# Mutating a nanobody against a BamE domain protein

The target is an outer membrane protein assembly factor BamE domain-containing protein from Halomonadaceae.

Target sequence: MKRAGRMILAALTVAVGLMGCSDARLTLDNYERLAVGMTRDDVESILGEPSECAGAVMLDNCRWGNEQRFIQAQFIGGKAMAYQYQGLD

Starting nanobody, numbered sequentially along the chain: QVQLVETGGGLVQPGGSLRLSCAASGFDISGHALGWARQVPGKGLEWVSRILTSGAALYQDSVKGRFTISRDNAKSTVYLQMNSLKPEDTAVYYCAKRQPIGGIQLDLWGQGTQVTVSS

Predicted structure:
């Protein structure tokens, strides 16, 4: 038996580590906890790691969730300045 | 018209206390989360505290245990009780309310109130 097959199973274990953490944190209560002047680390302590971030010079836009159910925050100079949500109860 | 007015700042010695007030008008504060942020000289804007509609409060680590946010919905006022003040707490303090504009939400704040902690 080759060890290569077990390494493929270890990769699946890493994917399980991402399940549900950000989804469980996508709540209106957690959205209300976001504040202007929070760093990326501050926001991630509430929401977990973002699903994706895209940026230009000094401006990052991060999304938690998917296109139907999300929280988004925009960071200017590393500080959260604007927020949106969709599909939260 | 929505308006926030911060008061209660001043000069205080290290270890002292101040109570900041944020008088809100033009909306019912009971339906909104509100917060405090501060503009620190040379360091920019940083969040301080937030109070949710449920009454739950959040604090930046550096002020936890020293500052207490509260609200009085009947008086349309949010308070920040600041105890055990340190020189690094010197800043202009702003009260903030999330304001929807188009498809995004931005914070509205007042003119701020200066807090200076110095011997």

All structures and outcomes here are model predictions, untested by experiment.

## CDR3 and CDR1 beside target residues 31 to 34

Problem 1. Is the R98T variant worth pursuing for binding?

Solution. No, it is predicted to bind far worse than the starting design. R98, in the binder's CDR3, hydrogen-bonds to the backbone of target Y31 and L34 and rests against target Y83. With threonine there, no reliable bound arrangement emerges. Arginine carries several hydrogen-bond donors at the end of a long side chain, and threonine is probably too short to reach the same backbone oxygens.

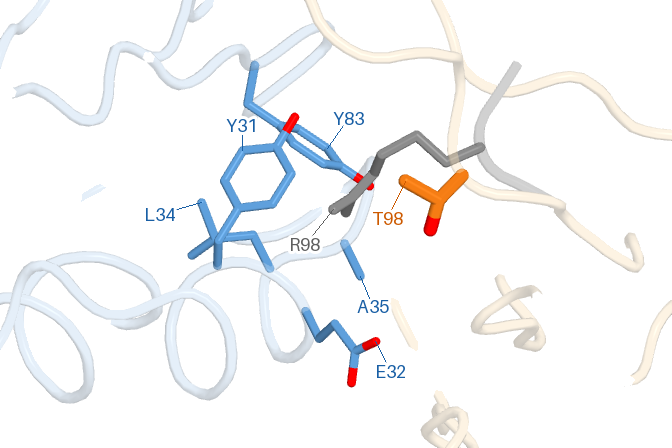
R98T near target Y31, E32, L34, A35 and Y83, with the old side chain in gray, the new one in orange and target residues in blue. The close-ups each come from a single predicted structure, whose polar contacts are dashed; the description keeps to bonds found in a majority of the models.

Problem 2. What does R98D do to binding?

Solution. It greatly weakens predicted binding, and the binder cannot be placed on the target with confidence. Aspartate is short and, when charged, cannot donate the hydrogen bonds that arginine gives to target Y31 and L34. Its negative charge may also be unwelcome near target E32.

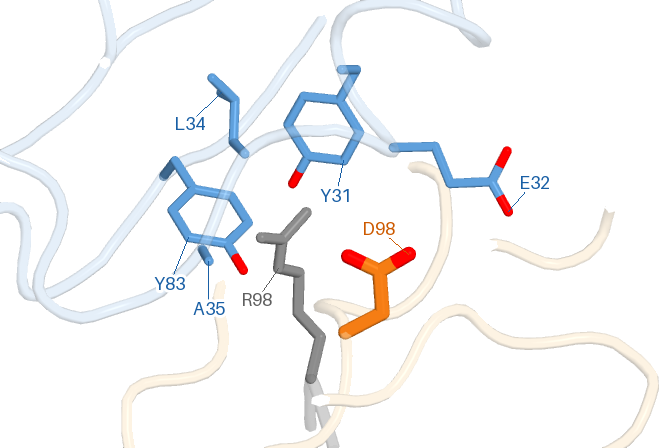
R98D with target Y31, E32, L34, A35 and Y83.

Problem 3. How does predicted affinity change with A33K?

Solution. Predicted affinity falls sharply. The binder's A33, in CDR1, lies against target E32, so a lysine might seem to offer a salt bridge. Yet the variant yields no trustworthy complex. One possible reason is that a spot occupied by a methyl group has too little room for a long side chain, however complementary its charge.

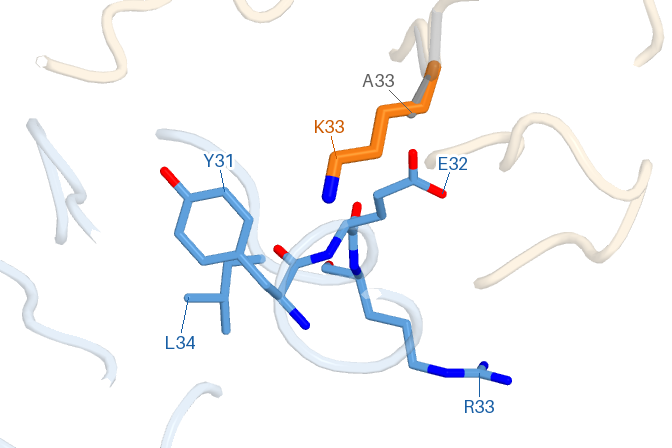
A33K, overlaid on the earlier design's pose, with target Y31, E32, R33 and L34.

Problem 4. Does R98W favour binding or disfavour it?

Solution. The prediction is that it strongly disfavours it. Tryptophan could in principle lie against target Y83, as arginine does, but no dependable binding geometry appears. Its rigid ring has a single donor and probably cannot reproduce arginine's bonds to the target backbone. The starting design remains the running best.

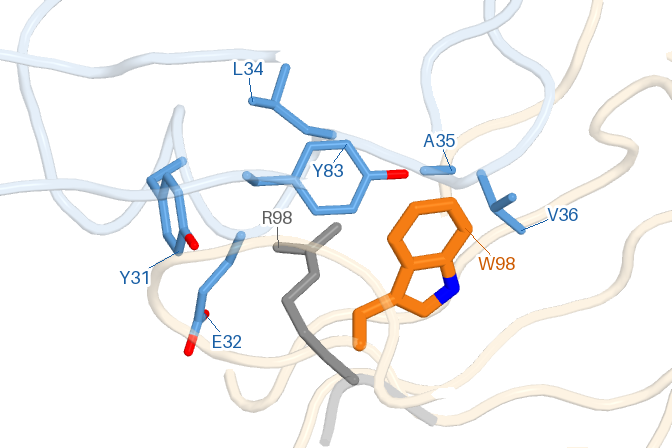
R98W, overlaid on the earlier design's pose, with target Y31, E32, L34, A35, V36 and Y83.

## Around target V36, Y31 and Y83

Problem 5. Does D107E give this binder better affinity for the target than the running best has?

Solution. Yes, better predicted affinity. The binder's D107, in CDR3, touches target V36 and hydrogen-bonds to its backbone. Glutamate has the same charge and is one methylene longer. In this model it still touches V36 but lacks the hydrogen bond. Elsewhere, binder R98 loses its packing against target Y83, binder I104 its packing against target Q84, and binder Q105 its backbone bond to target Y83. These losses do not explain the improvement. D107E is carried forward.

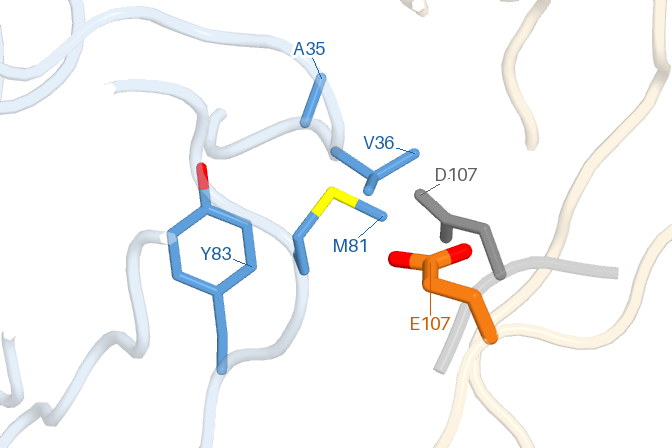
D107E with target A35, V36, M81 and Y83.

Problem 6. Is the A33V+Q105D+L106R variant worth pursuing for binding?

Solution. Yes, it is predicted to bind better than the running best. In CDR1, V33 sits against target E32 as alanine does. In CDR3, Q105 only grazes the target, whereas D105 hydrogen-bonds to target Y31, nestles against target Y31 and Y83, and forms a backbone-to-backbone bond with the latter. Binder L106 has no stable contact, and R106 merely brushes target M81 and A82.

Elsewhere, the backbone of binder T53 gains a hydrogen bond to target E32. Binder R98 shifts its packing from target Y31 to E32 and bonds to that residue's backbone too. D105 shows the most new contact of the three, but the mutations arrive together, so none can take the credit alone. All three join the running best.

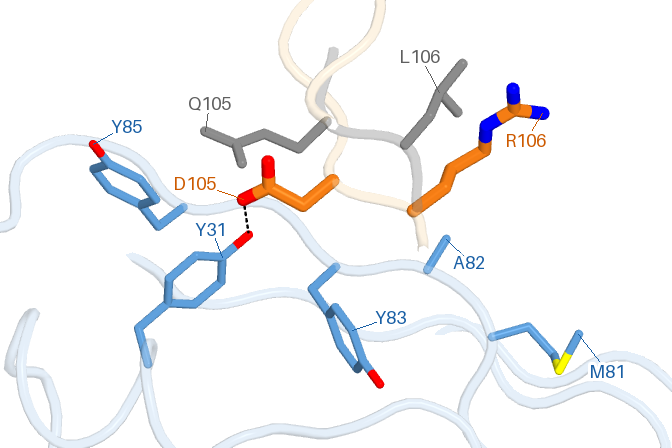
Q105D+L106R with target Y31, M81, A82, Y83 and Y85.

Problem 7. What does R98N do to binding?

Solution. It weakens modelled binding. In the running best, R98 hydrogen-bonds to the backbone of target Y31, E32 and L34. Asparagine gives up these bonds and instead touches and hydrogen-bonds to target Y83. In the binder's framework, L45 gains contact with target V36 while W109 loses it. The shorter amide finds a partner, but apparently not one that makes up for the backbone bonds, and R98 stays.

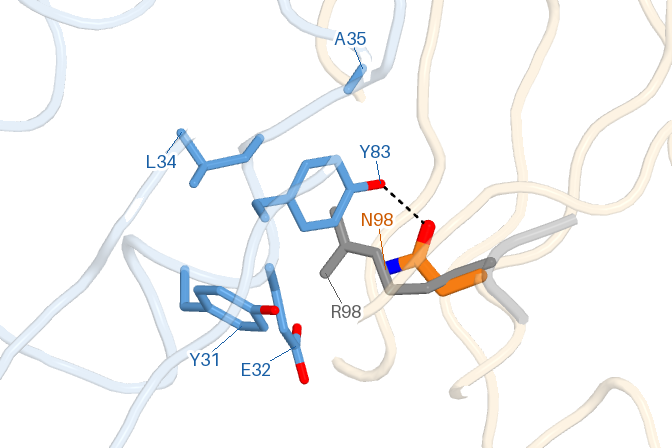
R98N with target Y31, E32, L34, A35 and Y83.

## CDR3 along the target strand at 83 to 85

Problem 8. How does predicted affinity change with P100R?

Solution. Predicted affinity rises. The binder's P100, in CDR3, makes no lasting contact with the target, while R100 lies against target Y85 and hydrogen-bonds to it. Arginine suits a tyrosine partner because it can both rest on the ring and donate a hydrogen bond. This added contact plausibly explains the gain, though removing proline may also relax the loop. P100R is carried forward.

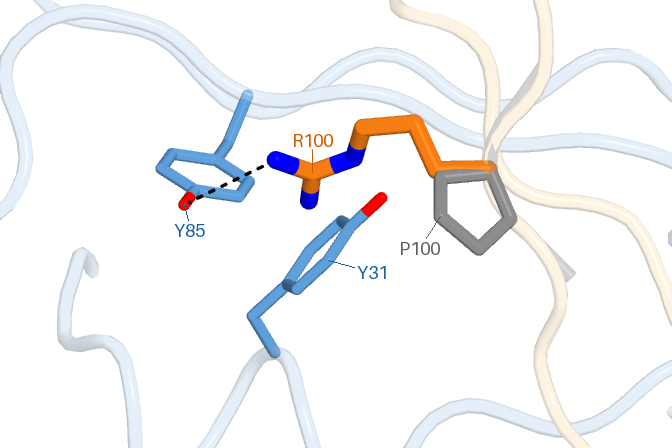
P100R with target Y31 and Y85.

Problem 9. Does R98M favour binding or disfavour it?

Solution. It is computed to disfavour it heavily. Binder R98 now hydrogen-bonds to target Y83 as well as to the backbone of target Y31, E32 and L34. With methionine, the model settles on no convincing complex. Methionine is long and flexible but has neither charge nor side-chain donors, which suggests that reach alone is insufficient here.

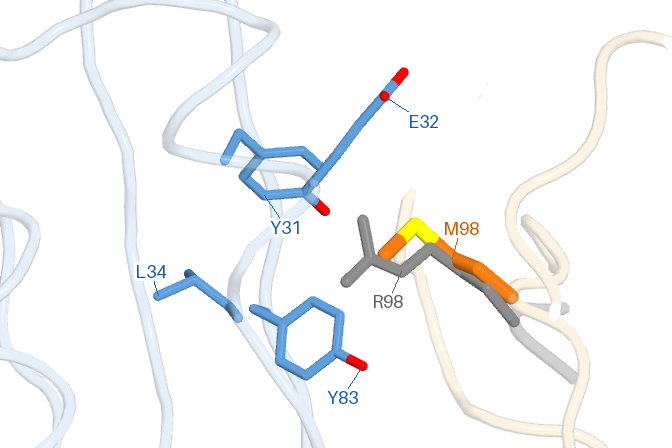
R98M with target Y31, E32, L34 and Y83.

Problem 10. Does E107M give this binder better affinity than the running best has?

Solution. No, much poorer predicted affinity. In the current running best, E107 touches target V36 and hydrogen-bonds both to its backbone and to target Y83. The methionine variant cannot be positioned reliably. A nonpolar side chain might look apt beside valine, but the carboxylate's ability to accept hydrogen bonds, which aspartate shares, seems to matter more. E107 is kept.

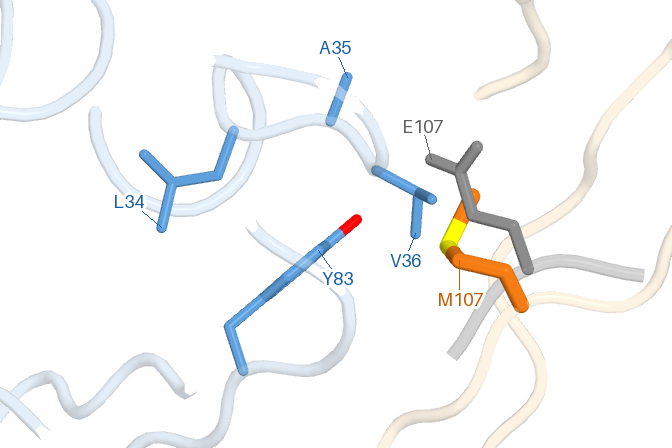
E107M with target L34, A35, V36 and Y83.

Problem 11. Is the I104Q variant worth pursuing for binding?

Solution. No, it is expected to bind worse. The binder's I104, in CDR3, only skims target A82, Y83 and Q84, while glutamine makes firmer contact with Q84. The contacts therefore do not account for the loss. Isoleucine may help to shape the loop, and it stays in the running best.

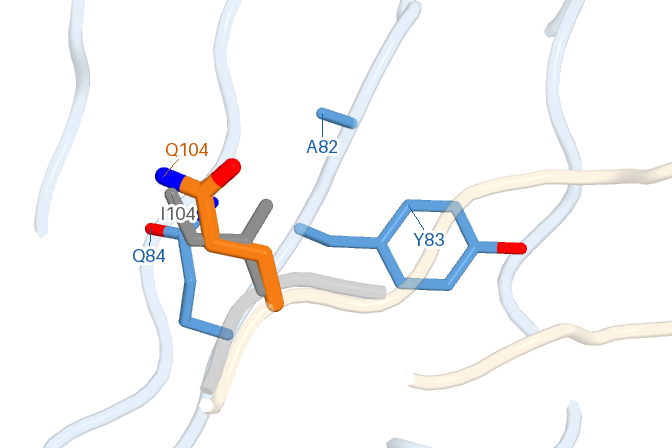
I104Q with target A82, Y83 and Q84.

## CDR3 between target Y31 and Y83

Problem 12. What does R98Y do to binding?

Solution. It weakens predicted binding by a large margin. Tyrosine keeps a hydrogen bond to the backbone of target L34 and still lies against target Y83. It loses arginine's hydrogen bonds to target Y31, E32 and Y83, along with the packing against E32. Binder R50 picks up a bond to the target E32 backbone, evidently without compensating. A lone hydroxyl probably cannot bridge the partners that arginine's branched tip does.

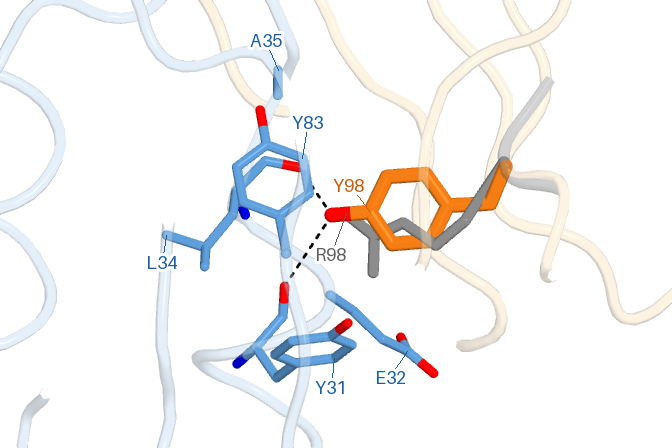
R98Y with target Y31, E32, L34, A35 and Y83.

Problem 13. How does predicted affinity change with D105S?

Solution. Predicted affinity falls steeply. Serine preserves aspartate's hydrogen bond to target Y31, its packing against target Y31 and Y83, and its backbone bond with Y83. Binder I104 even gains contact with target Q84, so the contacts leave the drop unexplained. The negative charge may matter, perhaps by balancing the arginines in the same binder loop. D105 is kept.

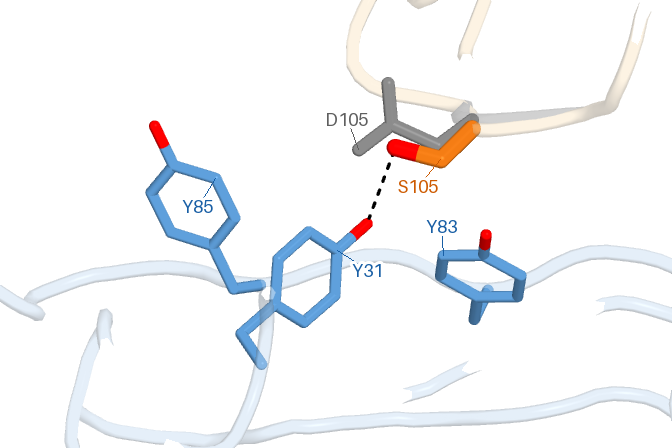
D105S with target Y31, Y83 and Y85.

Problem 14. Does R98G favour binding or disfavour it?

Solution. It disfavours it in the prediction. Glycine has no side chain and keeps none of arginine's contacts with target Y31, E32, L34 and Y83. The penalty is nevertheless smaller than for methionine or tyrosine in the same running best. An empty space may cost less than a bulky group that suits this polar site poorly.

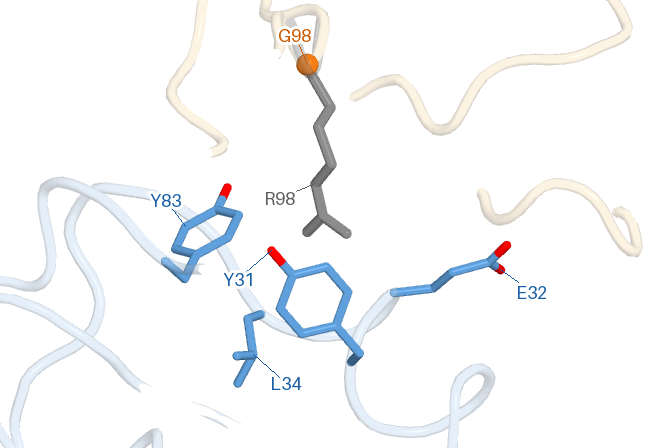
R98G with target Y31, E32, L34 and Y83.

Problem 15. Does D105F give this binder better affinity than the running best has?

Solution. No, its computed affinity is far poorer. Binder D105 lies against target Y31 and Y83, which might seem good neighbours for another aromatic ring, but the variant has no well-supported bound structure. Phenylalanine removes both the charge and the side chain's hydrogen-bonding ability, and it may be too large. Together with D105S, this suggests a preference for a small acidic residue.

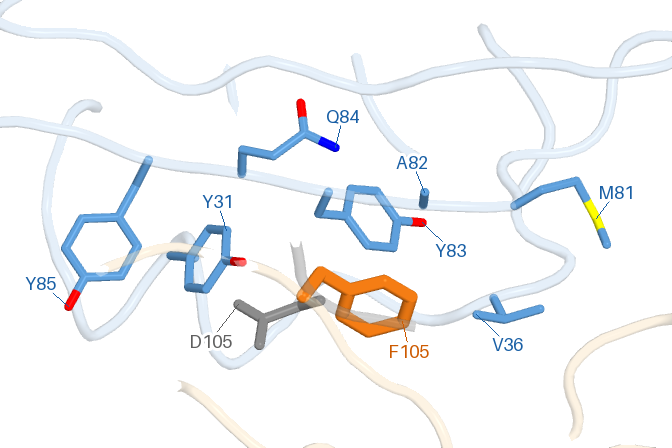
D105F with target Y31, V36, M81, A82, Y83, Q84 and Y85.

Problem 16. Is the R98K variant worth pursuing for binding?

Solution. No, it is predicted to bind worse. Lysine retains the positive charge, the bonds to the backbone of target E32 and L34, and the contact with target Y83. It loses the hydrogen bonds to target Y31 and Y83 and the packing against target E32. Binder T53 also loses a hydrogen bond and its packing with E32. Charge and length seem to do part of the job, while arginine's flat guanidinium group engages more partners at once. R98 stays.

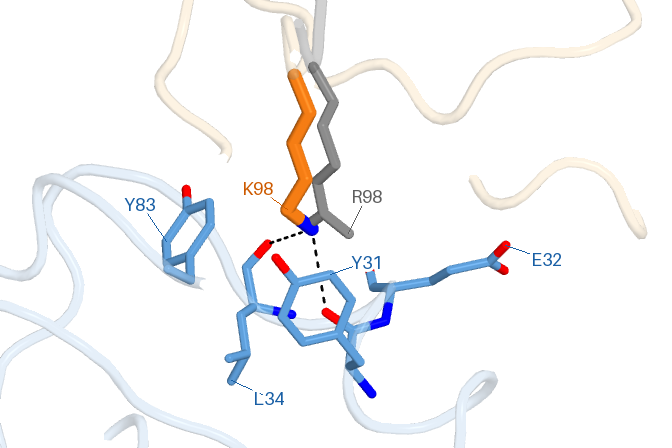
R98K with target Y31, E32, L34 and Y83.

## The whole interface

The best design overall is A33V+P100R+Q105D+L106R+D107E. It is predicted to bind far better than the starting nanobody, with moderate confidence in the modelled interface.

Final sequence: QVQLVETGGGLVQPGGSLRLSCAASGFDISGHVLGWARQVPGKGLEWVSRILTSGAALYQDSVKGRFTISRDNAKSTVYLQMNSLKPEDTAVYYCAKRQRIGGIDRELWGQGTQVTVSS

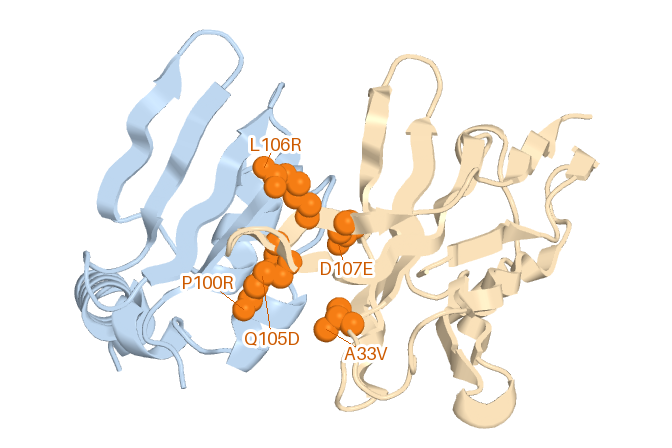
The final complex, with the target in pale blue, the binder in pale orange and the side chains that differ from the start as orange spheres.

The predictions favour a binder whose CDR3 hydrogen-bonds to the target backbone between Y31 and V36 and engages the target tyrosines Y31, Y83 and Y85. Arginine at binder position 98 has the strongest support, since every replacement tried lowers predicted affinity, even lysine. They also favour aspartate at 105 against target Y31 and Y83, glutamate at 107 beside target V36, and arginine at 100 against target Y85. Isoleucine is preferred to glutamine at binder position 104, while binder V33 and R106 are supported only as part of a combined change.

Around these, binder L45, W47 and W109 in the framework cover target residues 35 to 38, and binder R50, L52, T53 and L58 in CDR2 meet target residues 32 to 35. These positions are never mutated here, so their preferences are unknown.

The predictions argue against replacing R98, putting lysine at 33, or trading the acids at 105 and 107 for the neutral residues tried. At binder positions 98, 105 and 107, they favour a charged side chain of suitable reach over hydrophobic bulk.